Minibinder variants against a Pseudomonas DUF551 domain-containing protein

The surface that this binder covers on its target, a DUF551 domain-containing protein from Pseudomonas, is built mostly from loops, with a few strand residues alongside. It presents a tryptophan and a tyrosine among polar and charged side chains, many of them acidic.

The target sequence, which may be one domain of the protein, is: MTWIIAKDRLPAAGTTVLCKLRHWNTKSTVEELLTRVEEGDCTWRTAGDGCEISYDWDVIEWEE

The starting design, an 84-residue minibinder, is: NHNHHNFANLSPAEQAKLRMQQMVEAEIRKKIERIKTLKAQGGDPAEIQELINEIGEIWEQNPKKYLSRKTIYKFKDQLDAALA

Folding the sequences together gives this model.
Amino acid sequence: MTWIIAKDRLPAAGTTVLCKLRHWNTKSTVEELLTRVEEGDCTWRTAGDGCEISYDWDVIEWEE
Amino acid sequence: NHNHHNFANLSPAEQAKLRMQQMVEAEIRKKIERIKTLKAQGGDPAEIQELINEIGEIWEQNPKKYLSRKTIYKFKDQLDAALA
Repeated sequence: MTWIIAKDRLPAAGTTVLCKLRHWNTKSTVEELLTRVEEGDCTWRTAGDGCEISYDWDVIEWEE
Repeated sequence: NHNHHNFANLSPAEQAKLRMQQMVEAEIRKKIERIKTLKAQGGDPAEIQELINEIGEIWEQNPKKYLSRKTIYKFKDQLDAALA
């Protein structure tokens, strides 16, 4: 299992992967399953409820 | 003029939205520049944190209507650079 920097490369659209998210202000991190999407400026949705990721969180890495 | 020759072709509602986008973005940029200045001068970390909180309040109050995810990501990158 390899962590990929999201700014370098994204998984194919429709792929669900474990992601590391970092809060823009506190810089705390959490891990969450997200699905890669291509819907305008939306890049990720939660795997569970399909919601767009809040602008508070940045996807910094994903596990291949 | 970068693409602004097209402003006159916009409806009044579209013009108002563009003006609000510009105002909101300008306010965020001013706060980021103030943070850069304070960091360079060894300024009060509490004043820097207040400016950060104010930026967060701005984009929380002005969601996707006036700020795109791309624009917010750009500002986040600028903030990270300023605070490094």

The binder meets this surface with helix 3, helix 4 and the loop between them. Each design below is made from, and compared with, the working design, meaning the best one so far. All structures and binding effects here are computed, and would need experiments to confirm them.

The first design makes Y73Q in helix 4, where the tyrosine only grazes the target's D58. Predicted affinity for the Y73Q variant goes up. The glutamine has equally little contact with D58, so the contacts do not explain the gain. Y73Q is carried forward in the working design.

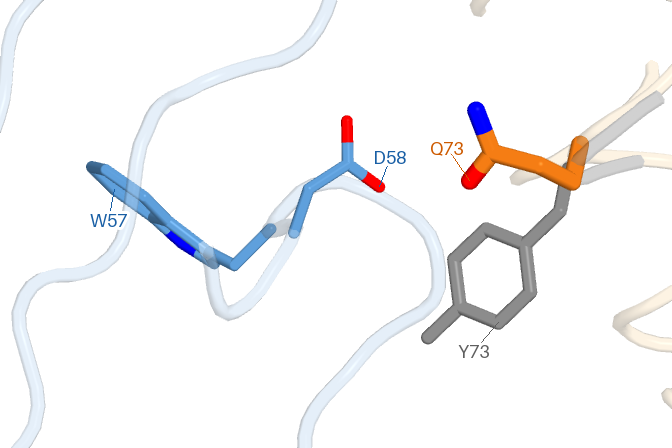
Y73Q is shown near target W57 and D58, with the old side chain gray, the new one orange and the target's residues blue. In every panel, a dashed line is a polar contact in that particular model; some don't hold up in repeat predictions, and the text doesn't count them.

Next is R69L, also in helix 4. The arginine lies against target D41 and Y55, forms a salt bridge with E52, and makes a backbone hydrogen bond with D41 and a hydrogen bond to the backbone of I53. Following R69L, the binder's computed affinity decreases relative to the working design. Leucine still rests on D41 and Y55 but loses the polar links, which suggests that this packing alone cannot make up for them. Arginine stays.

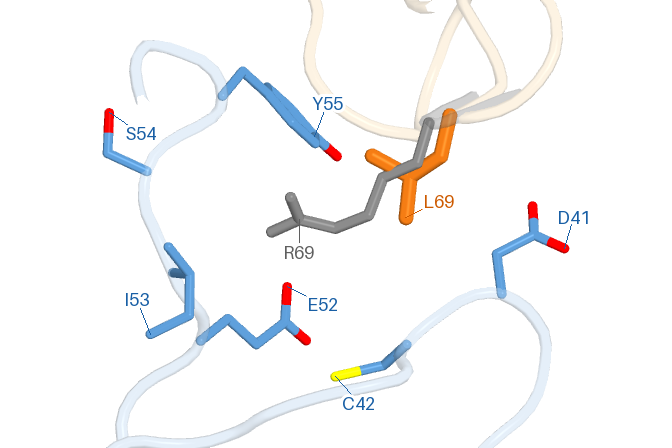
R69L is shown with target D41, C42 and E52 through Y55.

I52Y changes a helix 3 isoleucine that leans on the target's W24. Once I52Y is made, the modelled interaction is about as strong as in the working design. Tyrosine reaches both W24 and N25 of the target. Elsewhere, binder I55 meets W24, and binder W59 and E60 form hydrogen bonds with target D56 and S54, respectively. The added contacts bring no clear benefit, and the mutation is not kept.

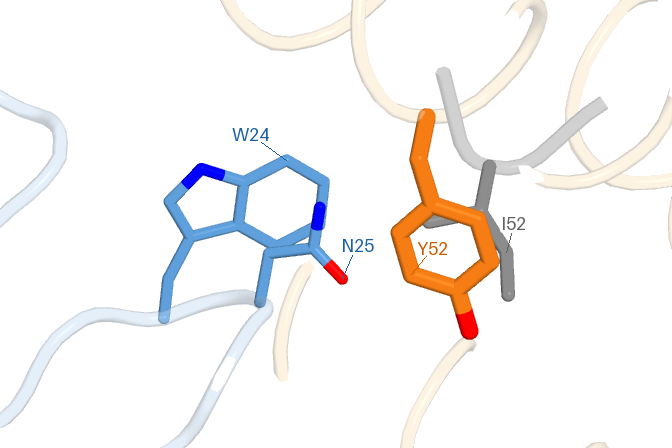
I52Y is shown beside target W24 and N25.

R69H puts histidine in place of the binder arginine that links to target D41, E52, I53 and Y55. This variant's expected affinity falls. Histidine retains the contacts with D41 and Y55, and binder K64 settles against target E52, but the arginine's salt bridge and its bond to I53 are gone. Histidine is probably too short, and too rarely charged, to replace them.

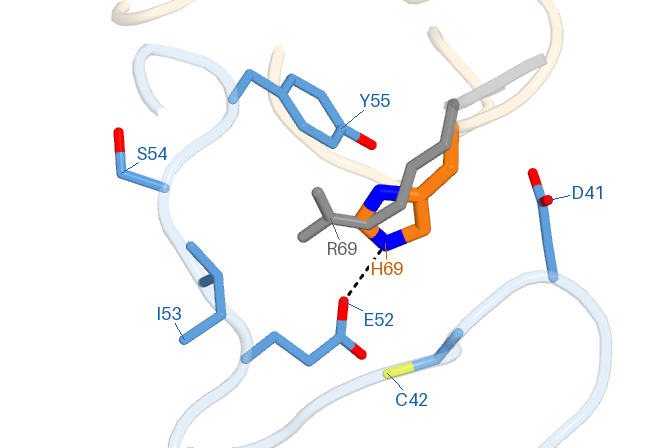
R69H is shown with target D41, C42 and E52 through Y55.

The next design pairs R69Y with D80Q, replacing that same arginine and a helix 4 aspartate that forms a salt bridge with target K27. Predicted affinity for the double variant goes down. The binder cannot be placed reliably on the target, so its new contacts are unknown. Losing charge pairs at both ends of the helix is a plausible cause, though this design cannot apportion the blame.

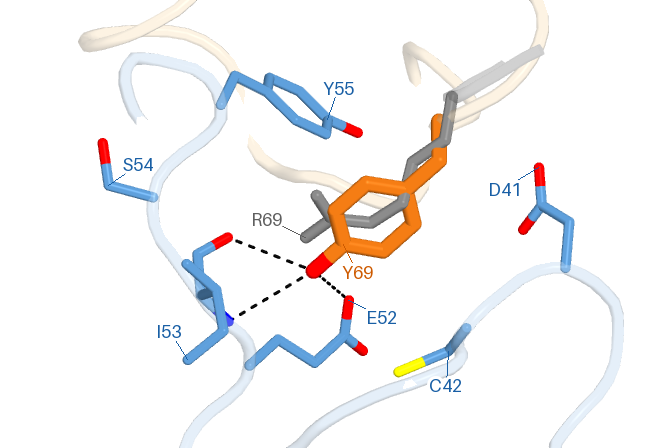
R69Y, from the pair with D80Q, is shown with target D41, C42 and E52 through Y55.

Q73L replaces the binder glutamine that lies just within reach of target D58. Following Q73L, computed affinity stays near that of the working design, which keeps its glutamine. Leucine likewise only brushes D58. Since a polar and a nonpolar side chain fare alike, the earlier gain may owe more to removing tyrosine than to adding glutamine.

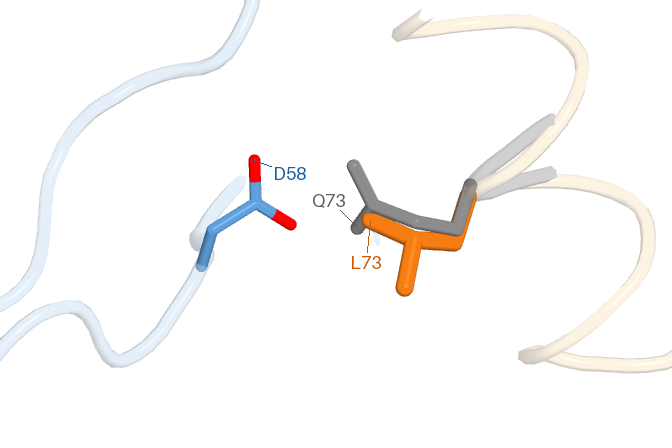
Q73L is shown beside target D58.

W59I and R69Y are made together. The helix 3 tryptophan lightly contacts target W24 and Y55, while the arginine holds the patch around target D41 and E52. Once both mutations are made, the predicted interaction is severely undermined, and no dependable binding geometry emerges. Removing a broad ring along with the arginine's polar links may leave too little to seat the binder.

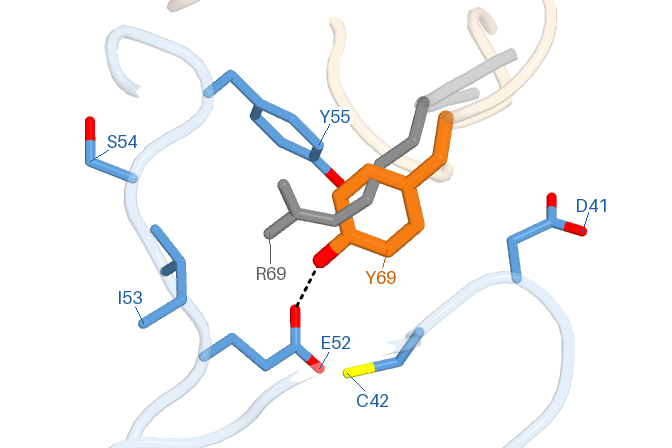
R69Y, from the pair with W59I, is shown with target D41, C42 and E52 through Y55.

R69Q exchanges the binder arginine, partner to target D41, E52, I53 and Y55, for a shorter, neutral amide. The variant's modelled affinity decreases. Glutamine keeps only the contact with Y55, and a new hydrogen bond from binder W59 to target D56 does not compensate. Polarity without arginine's reach and charge seems insufficient here.

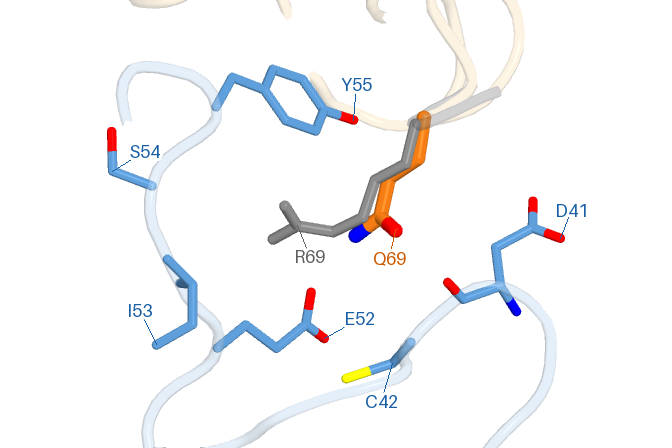
R69Q is shown with target D41, C42 and E52 through Y55.

D80Q is now made alone, neutralizing the binder aspartate that pairs with target K27. Predicted affinity for the D80Q variant goes down sharply. The bound arrangement is too uncertain to read, but the salt bridge is likely an important anchor. The loss is larger than when R69Y accompanies D80Q, a warning that these computed effects do not simply add. Aspartate stays.

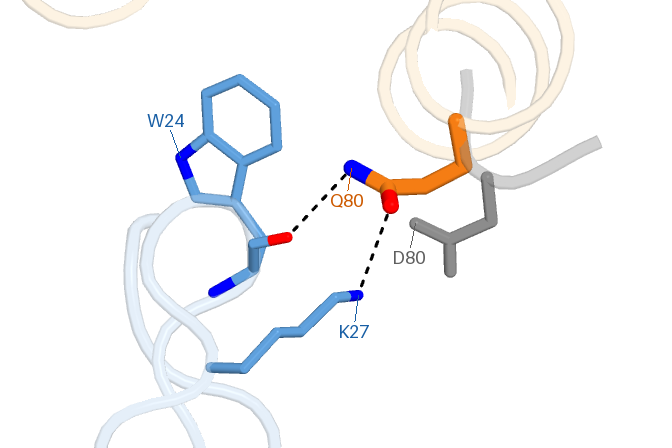
D80Q is shown near target W24 and K27.

I72T places a smaller, more polar residue in helix 4, where isoleucine rests against target Y55. Following I72T, expected affinity is roughly maintained. Threonine still meets the ring, and binder R69 gains a backbone hydrogen bond with Y55. Both isoleucine and threonine branch close to the backbone, which may preserve the fit. The working design is unchanged.

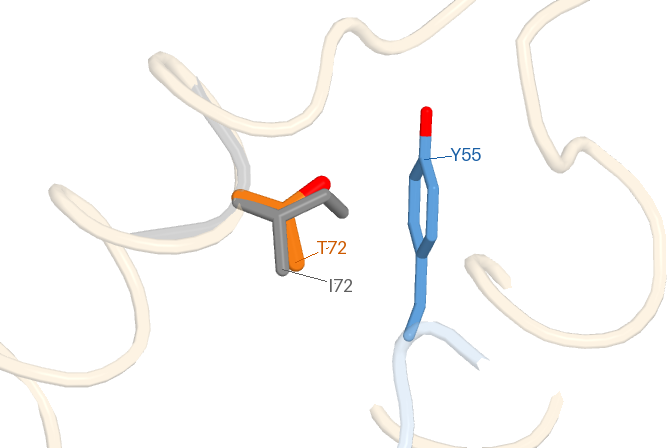
I72T is shown beside target Y55.

Another design combines W59F with R69Y, altering the binder tryptophan that skims target W24 and Y55 and the arginine that bridges to target E52. Once these mutations are made, the modelled interaction is weakened. Binder F59 lies against W24, while Y69 keeps only Y55. The loss is milder than with W59I and R69Y, and because the two designs differ only at position 59, an aromatic ring appears to help there.

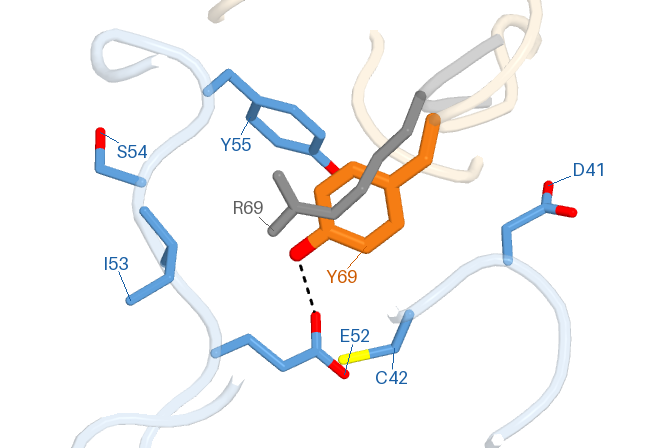
R69Y, from the pair with W59F, is shown with target D41, C42 and E52 through Y55.

W59R changes only the binder tryptophan, with its light contacts to target W24 and Y55. The variant's predicted affinity drops steeply, and its placement on the target is unreliable. A flexible, charged side chain probably suits the space near these aromatic residues poorly. Even a residue with faint contacts can be hard to replace, and W59 stays.

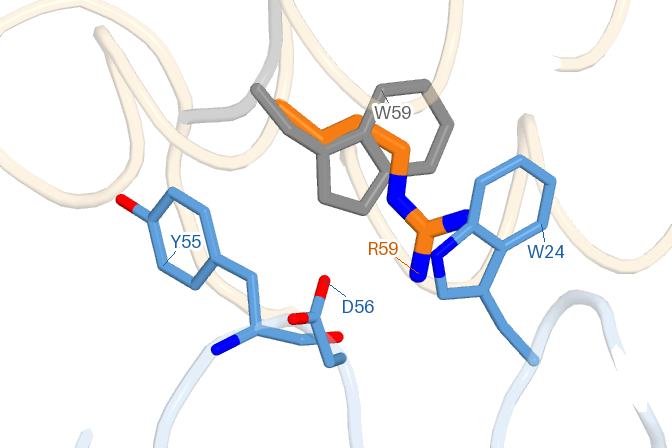
W59R, laid onto the earlier design's pose, is shown with target W24, Y55 and D56.

R69F and K76R come together in helix 4. The arginine serves the patch around target D41 and E52, while the lysine lies along target W24 and D58, pairs with the charge of D58 and donates a hydrogen bond to the backbone of Y55. Computed affinity for this variant goes far down, with no trustworthy pose to inspect. Phenylalanine cannot form a salt bridge, and arginine's broad tip may not fit the lysine's site, but neither mutation is tested alone.

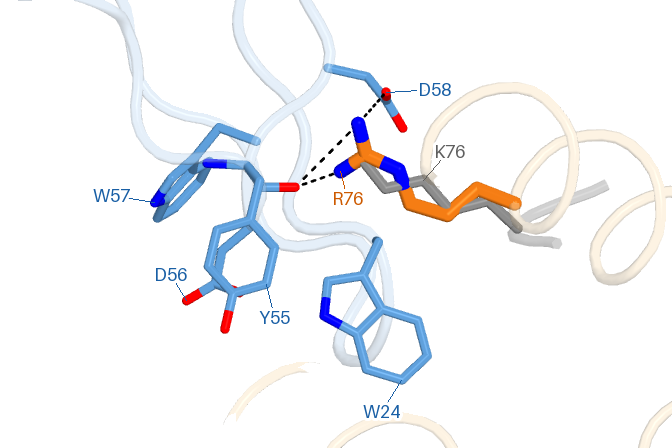
K76R is shown with target W24 and Y55 through D58.

S68N and R69V alter neighbors in the binder: a loop serine that grazes target D41, and the arginine spanning target D41, E52, I53 and Y55. Following these mutations, predicted affinity decreases relative to the working design. Asparagine lightly meets D41 and Y55, and valine contacts only D41. The arginine's lost interactions are the likelier cause, and the pair is set aside.

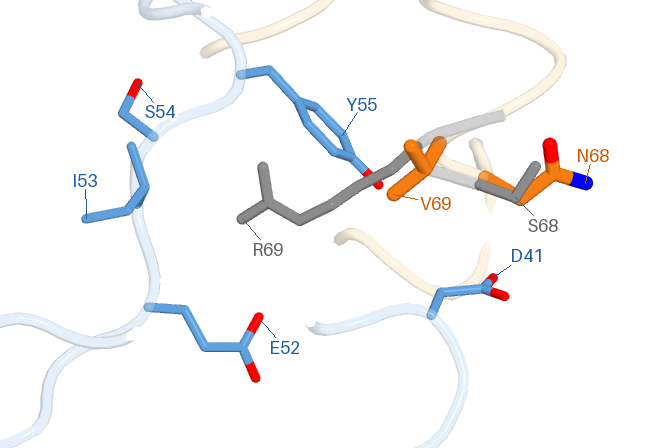
R69V and S68N are shown with target D41 and E52 through Y55.

S68N is then paired with I72V, changing the binder serine near target D41 and the isoleucine against target Y55. Once both are made, the modelled interaction is strengthened. Asparagine again brushes D41 and Y55, and valine keeps the contact with Y55. Binder W59 gains a hydrogen bond to target D56, and binder P63 a backbone hydrogen bond with Y55. The binder may settle more snugly around that tyrosine, although neither mutation can be credited separately. Both enter the working design.

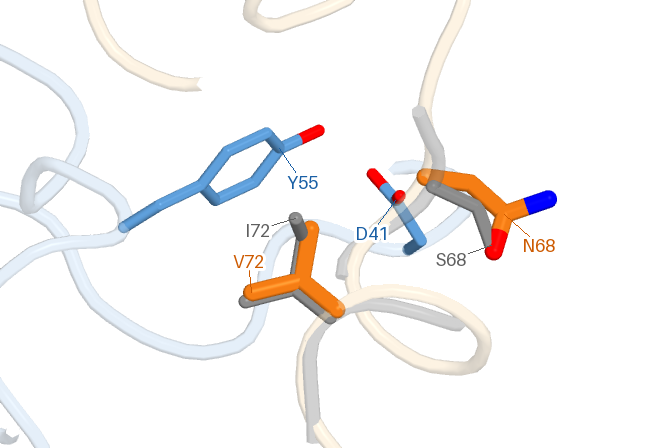
I72V and S68N are shown with target D41 and Y55.

I52K puts lysine where the helix 3 isoleucine leans on target W24. The variant's expected affinity increases. Lysine preserves that contact, extends along target N25 and forms a hydrogen bond with it, and binder Q49 and N53 now bond to N25 too. Its hydrocarbon stem probably stands in for isoleucine while its amine supplies a bond that tyrosine, in an earlier background, does not make. I52K joins the working design.

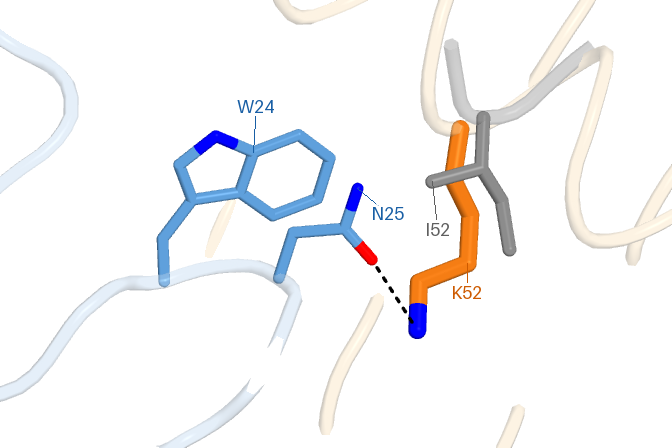
I52K is shown beside target W24 and N25.

R69W replaces a binder arginine that now lies against target D41, E52, I53 and Y55, with its salt bridge and hydrogen bonds intact. Predicted affinity for the R69W variant stays about the same. Tryptophan gives up the salt bridge and the bond to I53, but keeps the backbone bond with D41 and covers target D41, I53, S54 and Y55. Binder K64 and L67 also close against Y55, and binder N68 forms a backbone hydrogen bond with it. Broader packing may offset the lost polar links, though the background also differs from that of the other position 69 variants. Arginine is retained.

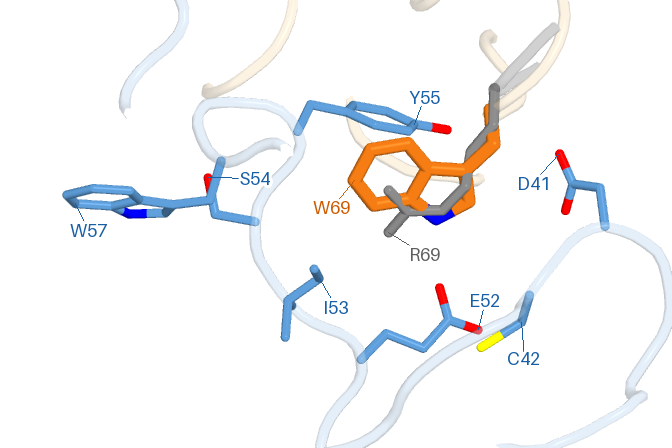
R69W is shown with target D41, C42, E52 through Y55, and W57.

The best design of the series carries I52K, S68N, I72V and Y73Q. Its predicted binding is far better than that of the starting design, and its interface is modelled with confidence.

Its sequence is: NHNHHNFANLSPAEQAKLRMQQMVEAEIRKKIERIKTLKAQGGDPAEIQELKNEIGEIWEQNPKKYLNRKTVQKFKDQLDAALA

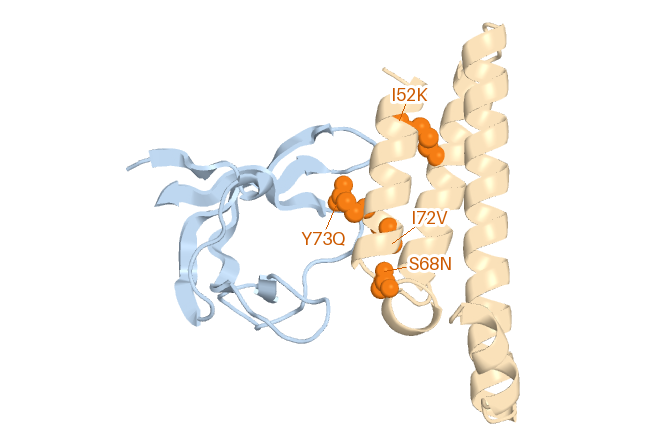
The whole final complex is shown with the target pale blue, the binder pale orange and the side chains that differ from the start as orange spheres.

The predictions favor a binder that surrounds the target's W24 and Y55 with nonpolar surface and matches the charges around them. Binder K52, I55, W59, K76 and L79 gather around W24, while W59, P63, R69 and V72 meet Y55. Position 59 does best with a large aromatic ring, and position 52 with lysine, which can both lie along W24 and bond to target N25. Position 72 accepts small branched side chains, with valine favored in combination with N68. At the peripheral position 73, glutamine or leucine is preferable to tyrosine.

Among the charges, the favored arrangement sets binder K64 and R69 against target D41 and E52, binder K76 against target D58, and binder D80 against target K27. The predictions argue against neutralizing D80, putting arginine at position 59, or combining R69F with K76R. They also disfavor smaller neutral residues at position 69, where only tryptophan, with its wider contact, matches arginine among the replacements tried.